# Antibody Fv design against a DUF35 domain-containing protein

The target is a DUF35 domain-containing protein from Chloroflexota.

Target sequence: MIRAGILVVKETGQKTTIQGEEHRYVRCVLADETNPERRFECRVLDVDDVGVNIGEPIQLQVQKVVTDRRSGVVRFDCTLLPPGE

Starting Fv, with heavy (H:) and light (L:) chains each numbered sequentially: VH: DVQLQESGPSLVKPSQTLSLTCSVTGDSVTSGELSWIRKFPGNRLEYMGYVSSGGFIIYNPSLKSRISITRDTSKNQYYLDLNSVTTEDTATYYCANTRKFYWGQGTLVTVSA VL: DIVLTQSPATLSVTPGNSVSLSCRASQSIRKFLHWYQQKSHESPRLLIKYATKLASGIPSRFRGRGRGTRFRLSINSVETEDFGMYFCQQDLAAHYTFGGGTKLEIK

Backbone model:
Amino acid sequence: MIRAGILVVKETGQKTTIQGEEHRYVRCVLADETNPERRFECRVLDVDDVGVNIGEPIQLQVQKVVTDRRSGVVRFDCTLLPPGE
Amino acid sequence: DVQLQESGPSLVKPSQTLSLTCSVTGDSVTSGELSWIRKFPGNRLEYMGYVSSGGFIIYNPSLKSRISITRDTSKNQYYLDLNSVTTEDTATYYCANTRKFYWGQGTLVTVSA
Amino acid sequence: DIVLTQSPATLSVTPGNSVSLSCRASQSIRKFLHWYQQKSHESPRLLIKYATKLASGIPSRFRGRGRGTRFRLSINSVETEDFGMYFCQQDLAAHYTFGGGTKLEIK
């Protein structure tokens, strides 16, 4: 599933696996260009930077959707979209 | 109908922590962007920060060292803690959903010895 | 930070006349600009969202224009209930910011 929008947040972060390995990500929020009150929030995995500035369009591939069972809150894990044909 | 209601102390002493609660009815605290905004004497508005539907938190950089915004989904509430207050933190504090444009009525907090 | 500069700081008008309020952004915010009205002892009231979209329940005498760095709010035939503070606010860059406000007062 591909998500596209205007980049409104990018923040670097790290997560630690249960084995103690640290993995970098960039936390991103995208505003839908047609309906900008709709925001898509995700972590872009295994990158130091997404290569796009705030206010610029970006496309992401959704890889995983995680739901917190306690709160019902959903988190999206994404990767940068590879070049299309 | 959606209603946001601020609650907490109206008077706080300098150096203490200002703690406010926003109670939400008619909508979920996991919906939209749950913000704290304050209005100073002299009619200046300041965006303090928010917690997103996904749990992401963004703070005003000028407050980042002393602000905390949290939520409790089971109580449908979210919270502001502002540490080490001074008289310059005297303001009317609003909770708001700034994706859906709902605002609480505001609560005046005075910081005074 | 994206700085929003509102002008004038105060605008005096006789009811029935029309006015225009300015908001300028320090960098492009596309159309991610909202206008609020705030009367004494009330919460901010959304007038215009995304530069040009009239909010629900807002009279058509309010009109938003602009994109990028320059935005205006127009009020045709000002009514007595229109006096108060007007703020612009941006939500493109996630440290969201408000303008300093324009006070609309009776002449």

All structures and changes in binding described here come from computation rather than experiment.

## The light-chain loops and CDR-H1

The first design carries L:K53H in CDR-L2, and its predicted affinity is essentially unchanged. The lysine only grazes target T34 (residues without a prefix belong to the target), and the histidine has no stable partner, so little seems to depend on this position. The starting Fv remains the parent sequence, the best so far and the basis for the next swap.

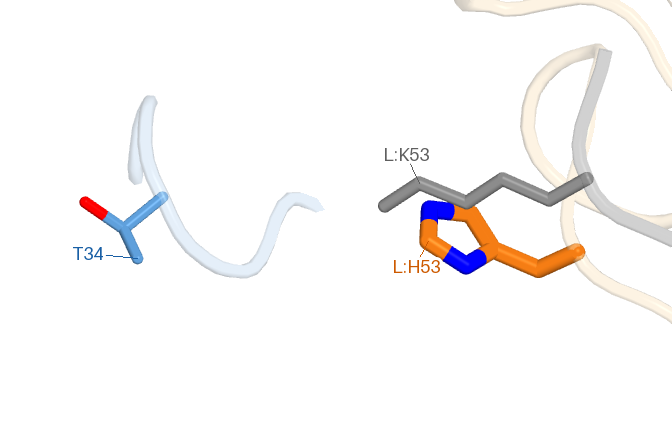
L:K53H beside target T34, with the old side chain in gray, the new one in orange and the target in blue. Each close-up shows one of several predicted models, with close polar atoms joined by dashes; the discussion ignores those that don't recur across predictions.

With L:D91N in CDR-L3, the modelled interface deteriorates sharply. The aspartate holds R39 through both a backbone hydrogen bond and a salt bridge. Asparagine is similar in shape but neutral, so it cannot form that salt bridge. This may be the cause, although the variant yields no reliable complex to inspect. The swap is discarded.

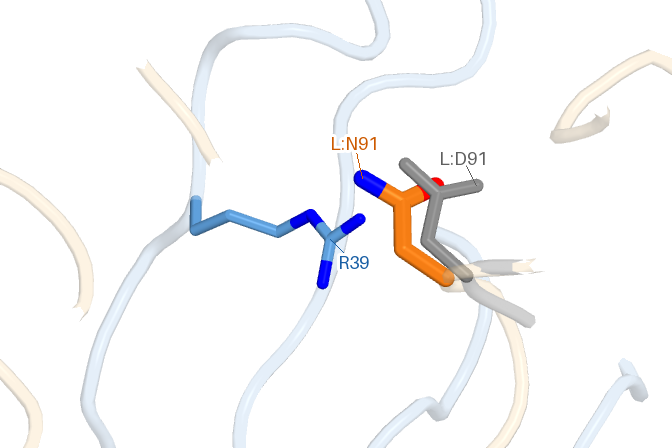
L:D91N with target R39.

The combination H:T30R + L:K31I + L:D91N + L:H95R outperforms the parent sequence in silico. In CDR-H1, a threonine that hardly reaches S71 and V73 becomes an arginine lying against the target loop at R70 and S71. L:I31 rests on E33 and P36, where the lysine had no lasting contact, and its nonpolar side chain suits the proline ring. L:N91 keeps the backbone hydrogen bond to R39 without the salt bridge, while position L:95 has no steady partner before or after. The added packing may offset the lost charge pair, but no single swap can be credited. All four enter the parent sequence.

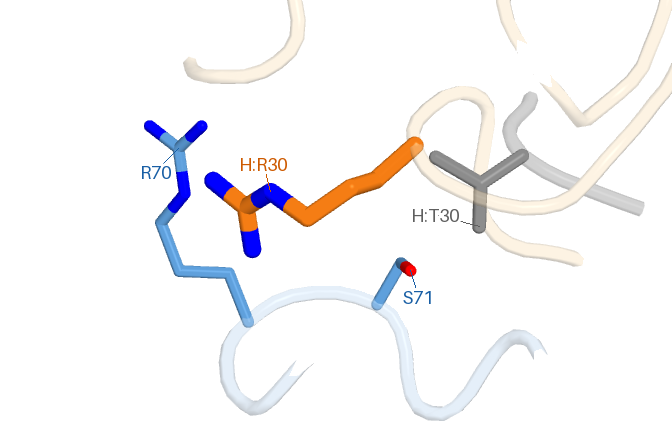
H:T30R with target R70 and S71, the old binder superimposed on the new pose.

Predicted affinity is much lower for H:R30T + L:I31R + L:A94S + L:R95S, which cannot be placed on the target with confidence. The design replaces both residues that had just gained packing, and it puts a hydroxyl where L:A94 sits against V8 and V9 and pairs its backbone with that of V8. Any of these changes could contribute, and none is kept.

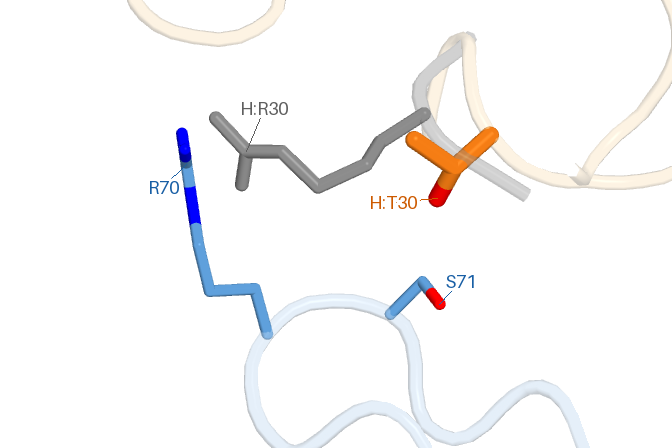
H:R30T with target R70 and S71.

## CDR-H2 and the facing strands and loop

H:G55Y improves the modelled interface. Glycine only brushes R27, whereas the tyrosine ring reaches R70 and S71. Nearby, H:R30 trades its packing against R70 for hydrogen bonds to the backbones of R69 and R70. The gain plausibly comes from the two residues engaging this loop together, and the swap is carried forward.

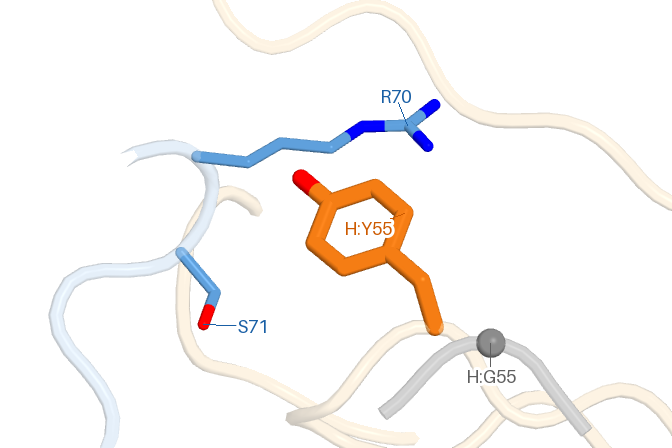
H:G55Y with target R70 and S71.

The design with H:S52Y performs on a par with the parent sequence in silico. The serine's hydrogen bond to E41 gives way to tyrosine packing against V29 and R39, and H:Y55 gains a hydrogen bond to D68. However, H:R30 loses its bonds to the loop backbone, and H:G54 loses its backbone bond to R27. Gains and losses appear to cancel, and serine stays.

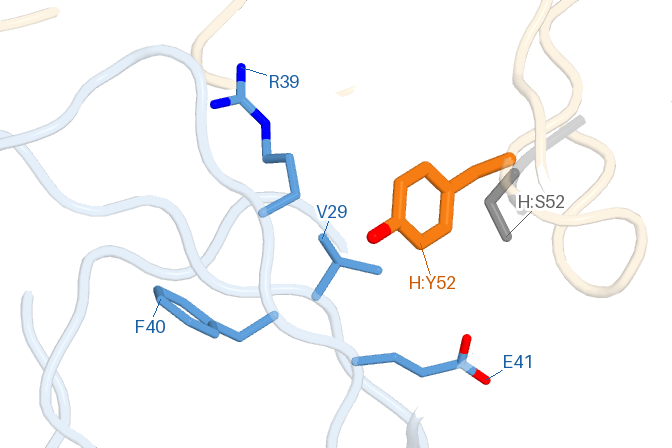
H:S52Y among target V29, R39, F40 and E41.

H:I58L leaves predicted affinity about level. Both isomers lie against V9, which suggests that this hydrophobic contact is indifferent to where the side chain branches. The parent sequence keeps isoleucine.

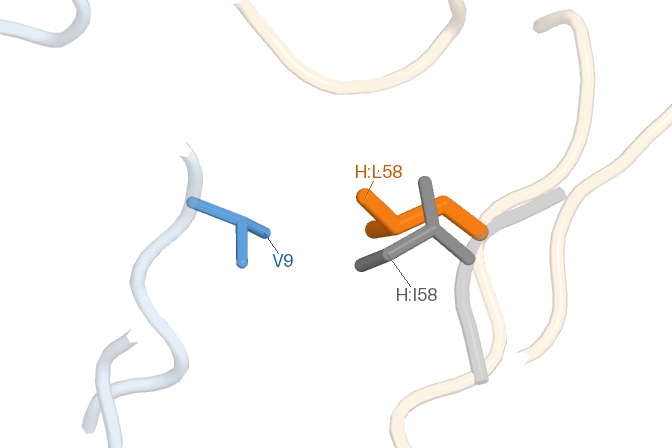
H:I58L with target V9.

## Light-chain contacts around I6, V8 and E33

After L:R30N in CDR-L1, the design underperforms badly in silico. The arginine extends along I6 and E33 and forms a salt bridge with the latter. Asparagine has neither that reach nor that charge, a likely reason why no dependable binding mode emerges. Arginine is retained.

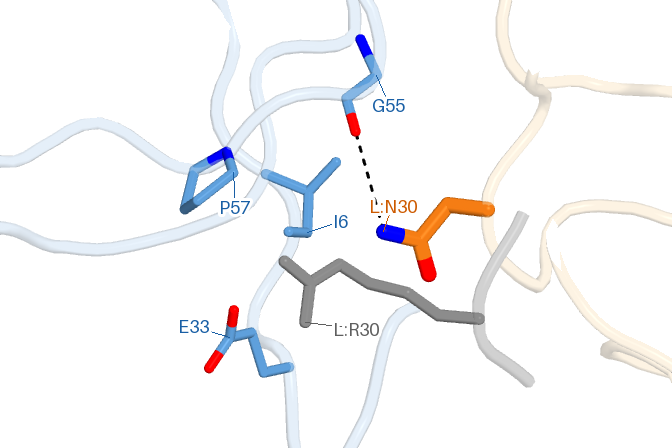
L:R30N among target I6, E33, G55 and P57.

Predicted affinity is lower with L:A93N in CDR-L3. Alanine and asparagine both merely skim V8 and I54, so the local contacts do not explain the result. Elsewhere, H:G54 loses backbone hydrogen bonds to R27 and E41, and H:F56 leaves V9, although H:S52 gains a bond to R27 and L:L92 meets I54. The larger side chain may disturb the fit indirectly, and the swap is dropped.

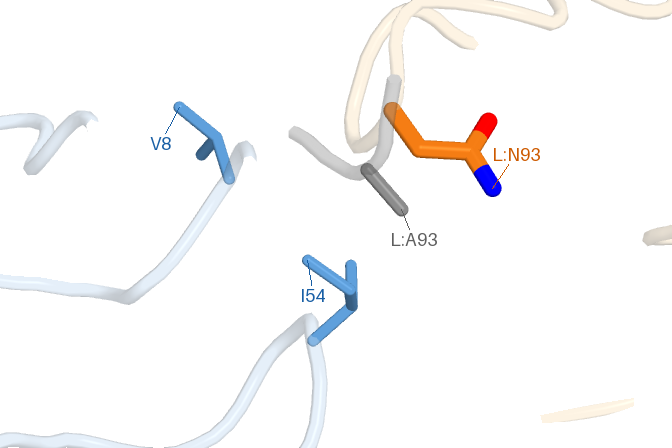
L:A93N with target V8 and I54.

## The heavy-chain loops and the interface margins

The modelled interface improves with H:L34W in CDR-H1. Neither residue makes a persistent target contact, and the only contact changes are losses: H:Y55 from S71 and H:I58 from V9. The contacts therefore leave the gain unexplained, though a bulkier residue might alter packing within the antibody. Tryptophan joins the parent sequence.

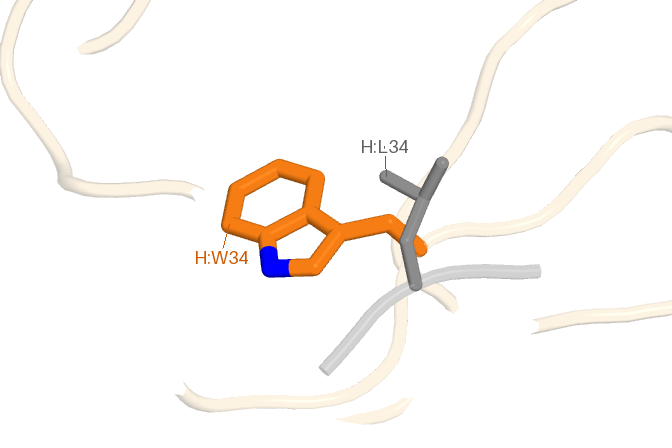
H:L34W, with no target residue near enough to be drawn.

H:S53D + H:G54P + H:F56K + L:L92Y gives far lower predicted affinity, and the Fv adopts a different pose. In the parent sequence, H:F56 covers V9, R27, C28 and V29, the H:G54 backbone bonds to R27, and H:S53 lightly touches E41 and V73. None of their replacements holds on to the target, while position L:92 moves from I6 to P83. Proline may distort the loop, aspartate may be repelled by E41, and lysine lacks an aromatic face, but these effects cannot be separated. The design is set aside.

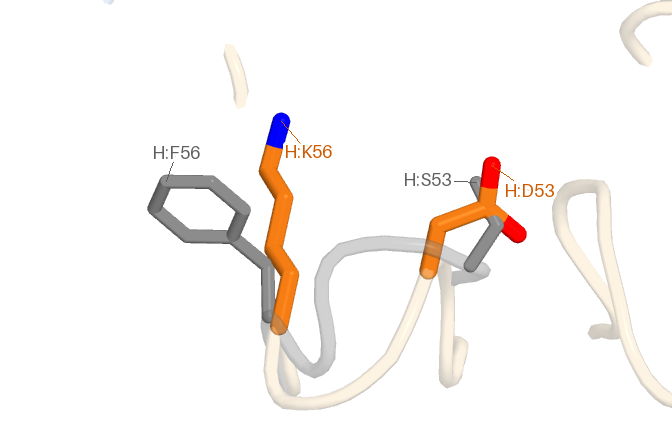
H:F56K and H:S53D, with the old binder superimposed on the new pose and no target residue near enough to be drawn.

The framework swap L:K49H makes no appreciable difference in silico. Lysine is only marginally in touch with E37 and histidine has no regular contact, so there is apparently little to lose. The parent sequence is unchanged.

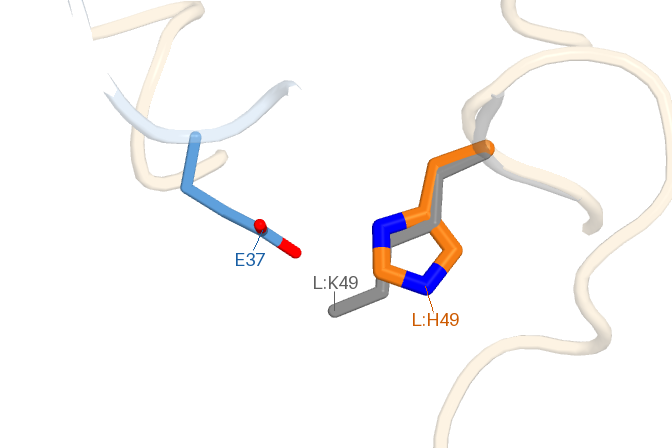
L:K49H with target E37.

With H:F56L alone, the modelled interface deteriorates severely. Leucine still meets V9 but no longer reaches R27, C28 or V29. Hydrophobic character by itself thus seems insufficient, and the broad, flat ring is probably needed to span these strand residues. Phenylalanine stays.

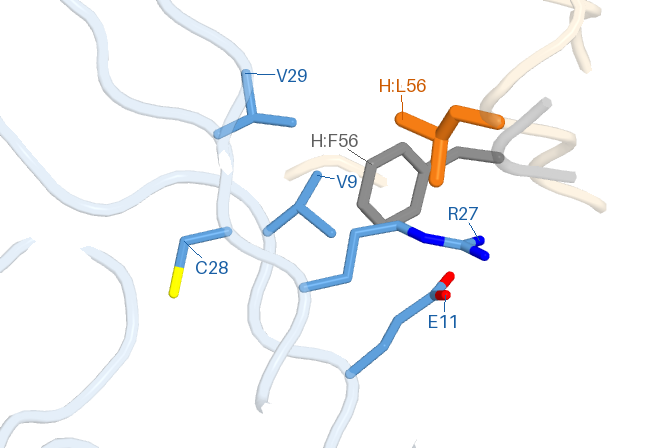
H:F56L among target V9, E11, R27, C28 and V29.

For H:R30K, predicted affinity holds steady. Arginine bonds to the R70 backbone and leans on S71, whereas lysine makes only glancing contact with both. Those particular interactions appear dispensable, at least while the side chain remains long and basic. The swap is not adopted.

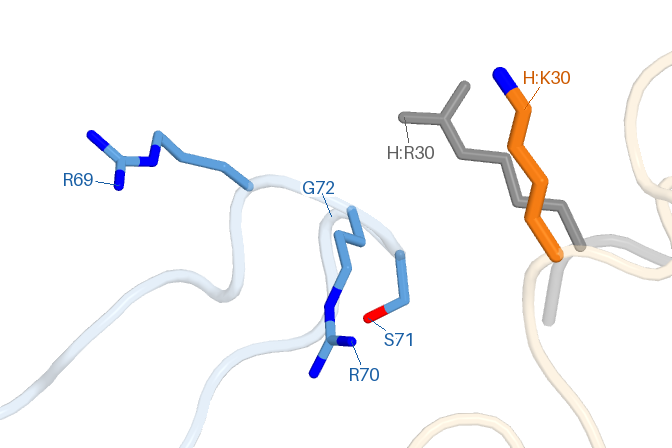
H:R30K beside target R69, R70, S71 and G72.

## CDR-L3, R39 and the strand surface

L:Y96Q underperforms the parent sequence in silico by a wide margin. The tyrosine forms a hydrogen bond with R39, while glutamine, though polar, finds no consistent partner. Contacts also disappear between H:F56 and C28, H:R99 and the E37 backbone, and L:Q27 and the I54 backbone, although L:L92 gains V8. The rigid ring probably places its hydroxyl where a shorter, flexible amide cannot substitute. Tyrosine is kept.

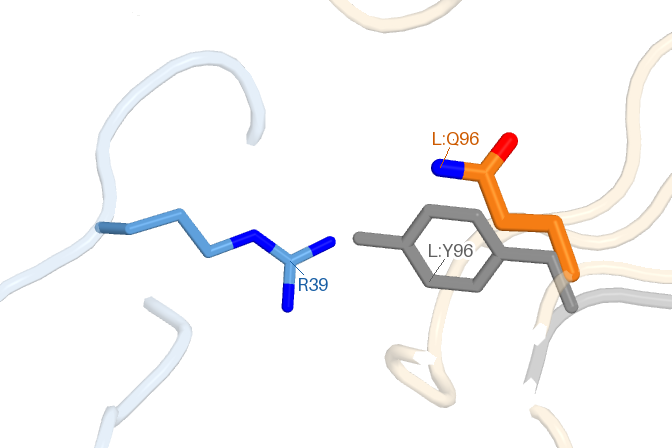
L:Y96Q with target R39.

Predicted affinity is far lower for H:I58G + L:R30K + L:N91D + L:A94G. L:K30 still lies along I6 and E33 but lacks the arginine's salt bridge. L:G94 preserves the backbone bond to V8 without the packing against V8 and V9, and H:G58 gives up a faint contact with V9. L:D91 restores the salt bridge to R39, yet L:Y96 loses its hydrogen bond to that residue. The regained charge pair evidently does not outweigh the other changes, whose individual costs are unknown. None is carried forward.

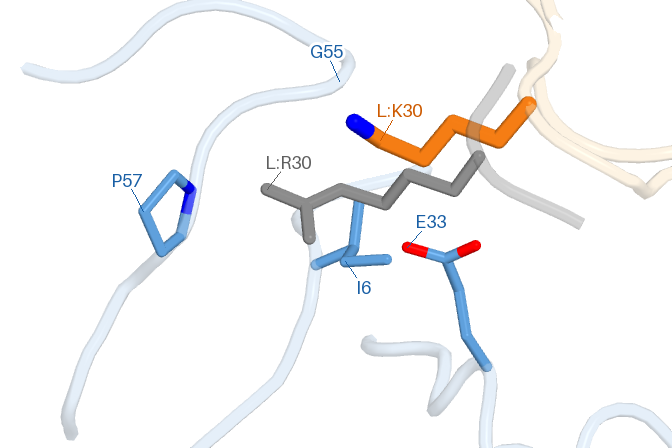
L:R30K among target I6, E33, G55 and P57.

H:F56E causes a large deterioration in the modelled interface. Glutamate stays against R27 and forms a salt bridge with it, but abandons V9, C28 and V29 and brings a negative charge close to E41. The backbone bond between L:A94 and V8 is among the contacts lost elsewhere. As with leucine, the loss of aromatic coverage is a likely cause, here perhaps compounded by repulsion. The parent sequence stands.

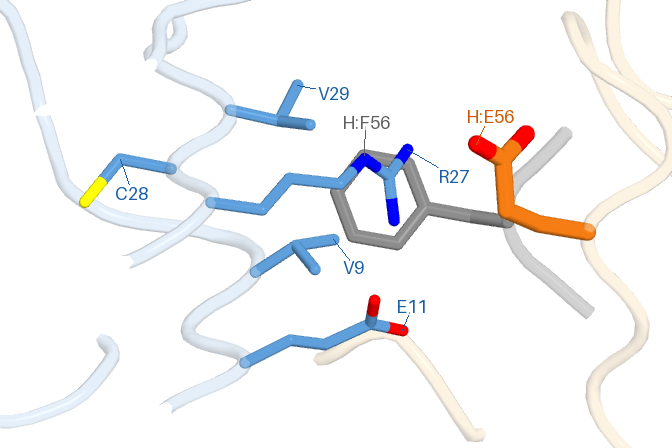
H:F56E among target V9, E11, R27, C28 and V29.

## The interface as a whole

The best design is H:T30R + H:L34W + H:G55Y + L:K31I + L:D91N + L:H95R. It far outperforms the starting Fv in silico, and its interface is predicted with confidence.

Its sequence is: VH: DVQLQESGPSLVKPSQTLSLTCSVTGDSVRSGEWSWIRKFPGNRLEYMGYVSSGYFIIYNPSLKSRISITRDTSKNQYYLDLNSVTTEDTATYYCANTRKFYWGQGTLVTVSA VL: DIVLTQSPATLSVTPGNSVSLSCRASQSIRIFLHWYQQKSHESPRLLIKYATKLASGIPSRFRGRGRGTRFRLSINSVETEDFGMYFCQQNLAARYTFGGGTKLEIK

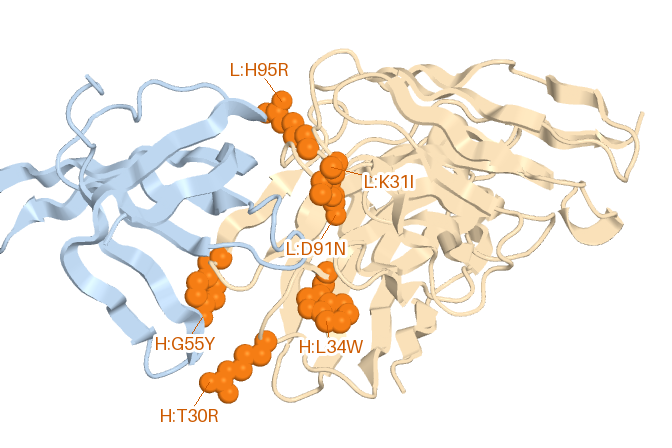
The final complex, with the target in pale blue, the binder in pale orange and side chains that differ from the start as orange spheres.

The predictions favor an aromatic ring at H:56, where phenylalanine covers V9, R27, C28 and V29. They also favor arginine at L:30, which combines packing against I6 with a salt bridge to E33, and tyrosine at L:96 as a hydrogen-bond partner for R39. Single swaps at each of these positions sharply lower predicted affinity.

Around these anchors, the model places L:I31, L:F32 and L:Y50 against the P36 loop, framework L:R67 in a salt bridge with E33, and L:A94 against V8 and V9, although none is tested in isolation. Tyrosine at H:55 and tryptophan at H:34 each raise predicted affinity, the latter without a steady target contact. There is more freedom at H:30, which accepts arginine or lysine, and at H:58, which accepts isoleucine or leucine. The swaps tried at H:52, L:49 and L:53 are also neutral.

The predictions argue against a smaller or charged residue at H:56, against short neutral amides at L:30 and L:96, and against enlarging L:A93 to asparagine. Position L:91 depends on context: asparagine is strongly disfavored as a lone swap in the starting Fv, yet is accommodated alongside the swaps at H:30, L:31 and L:95.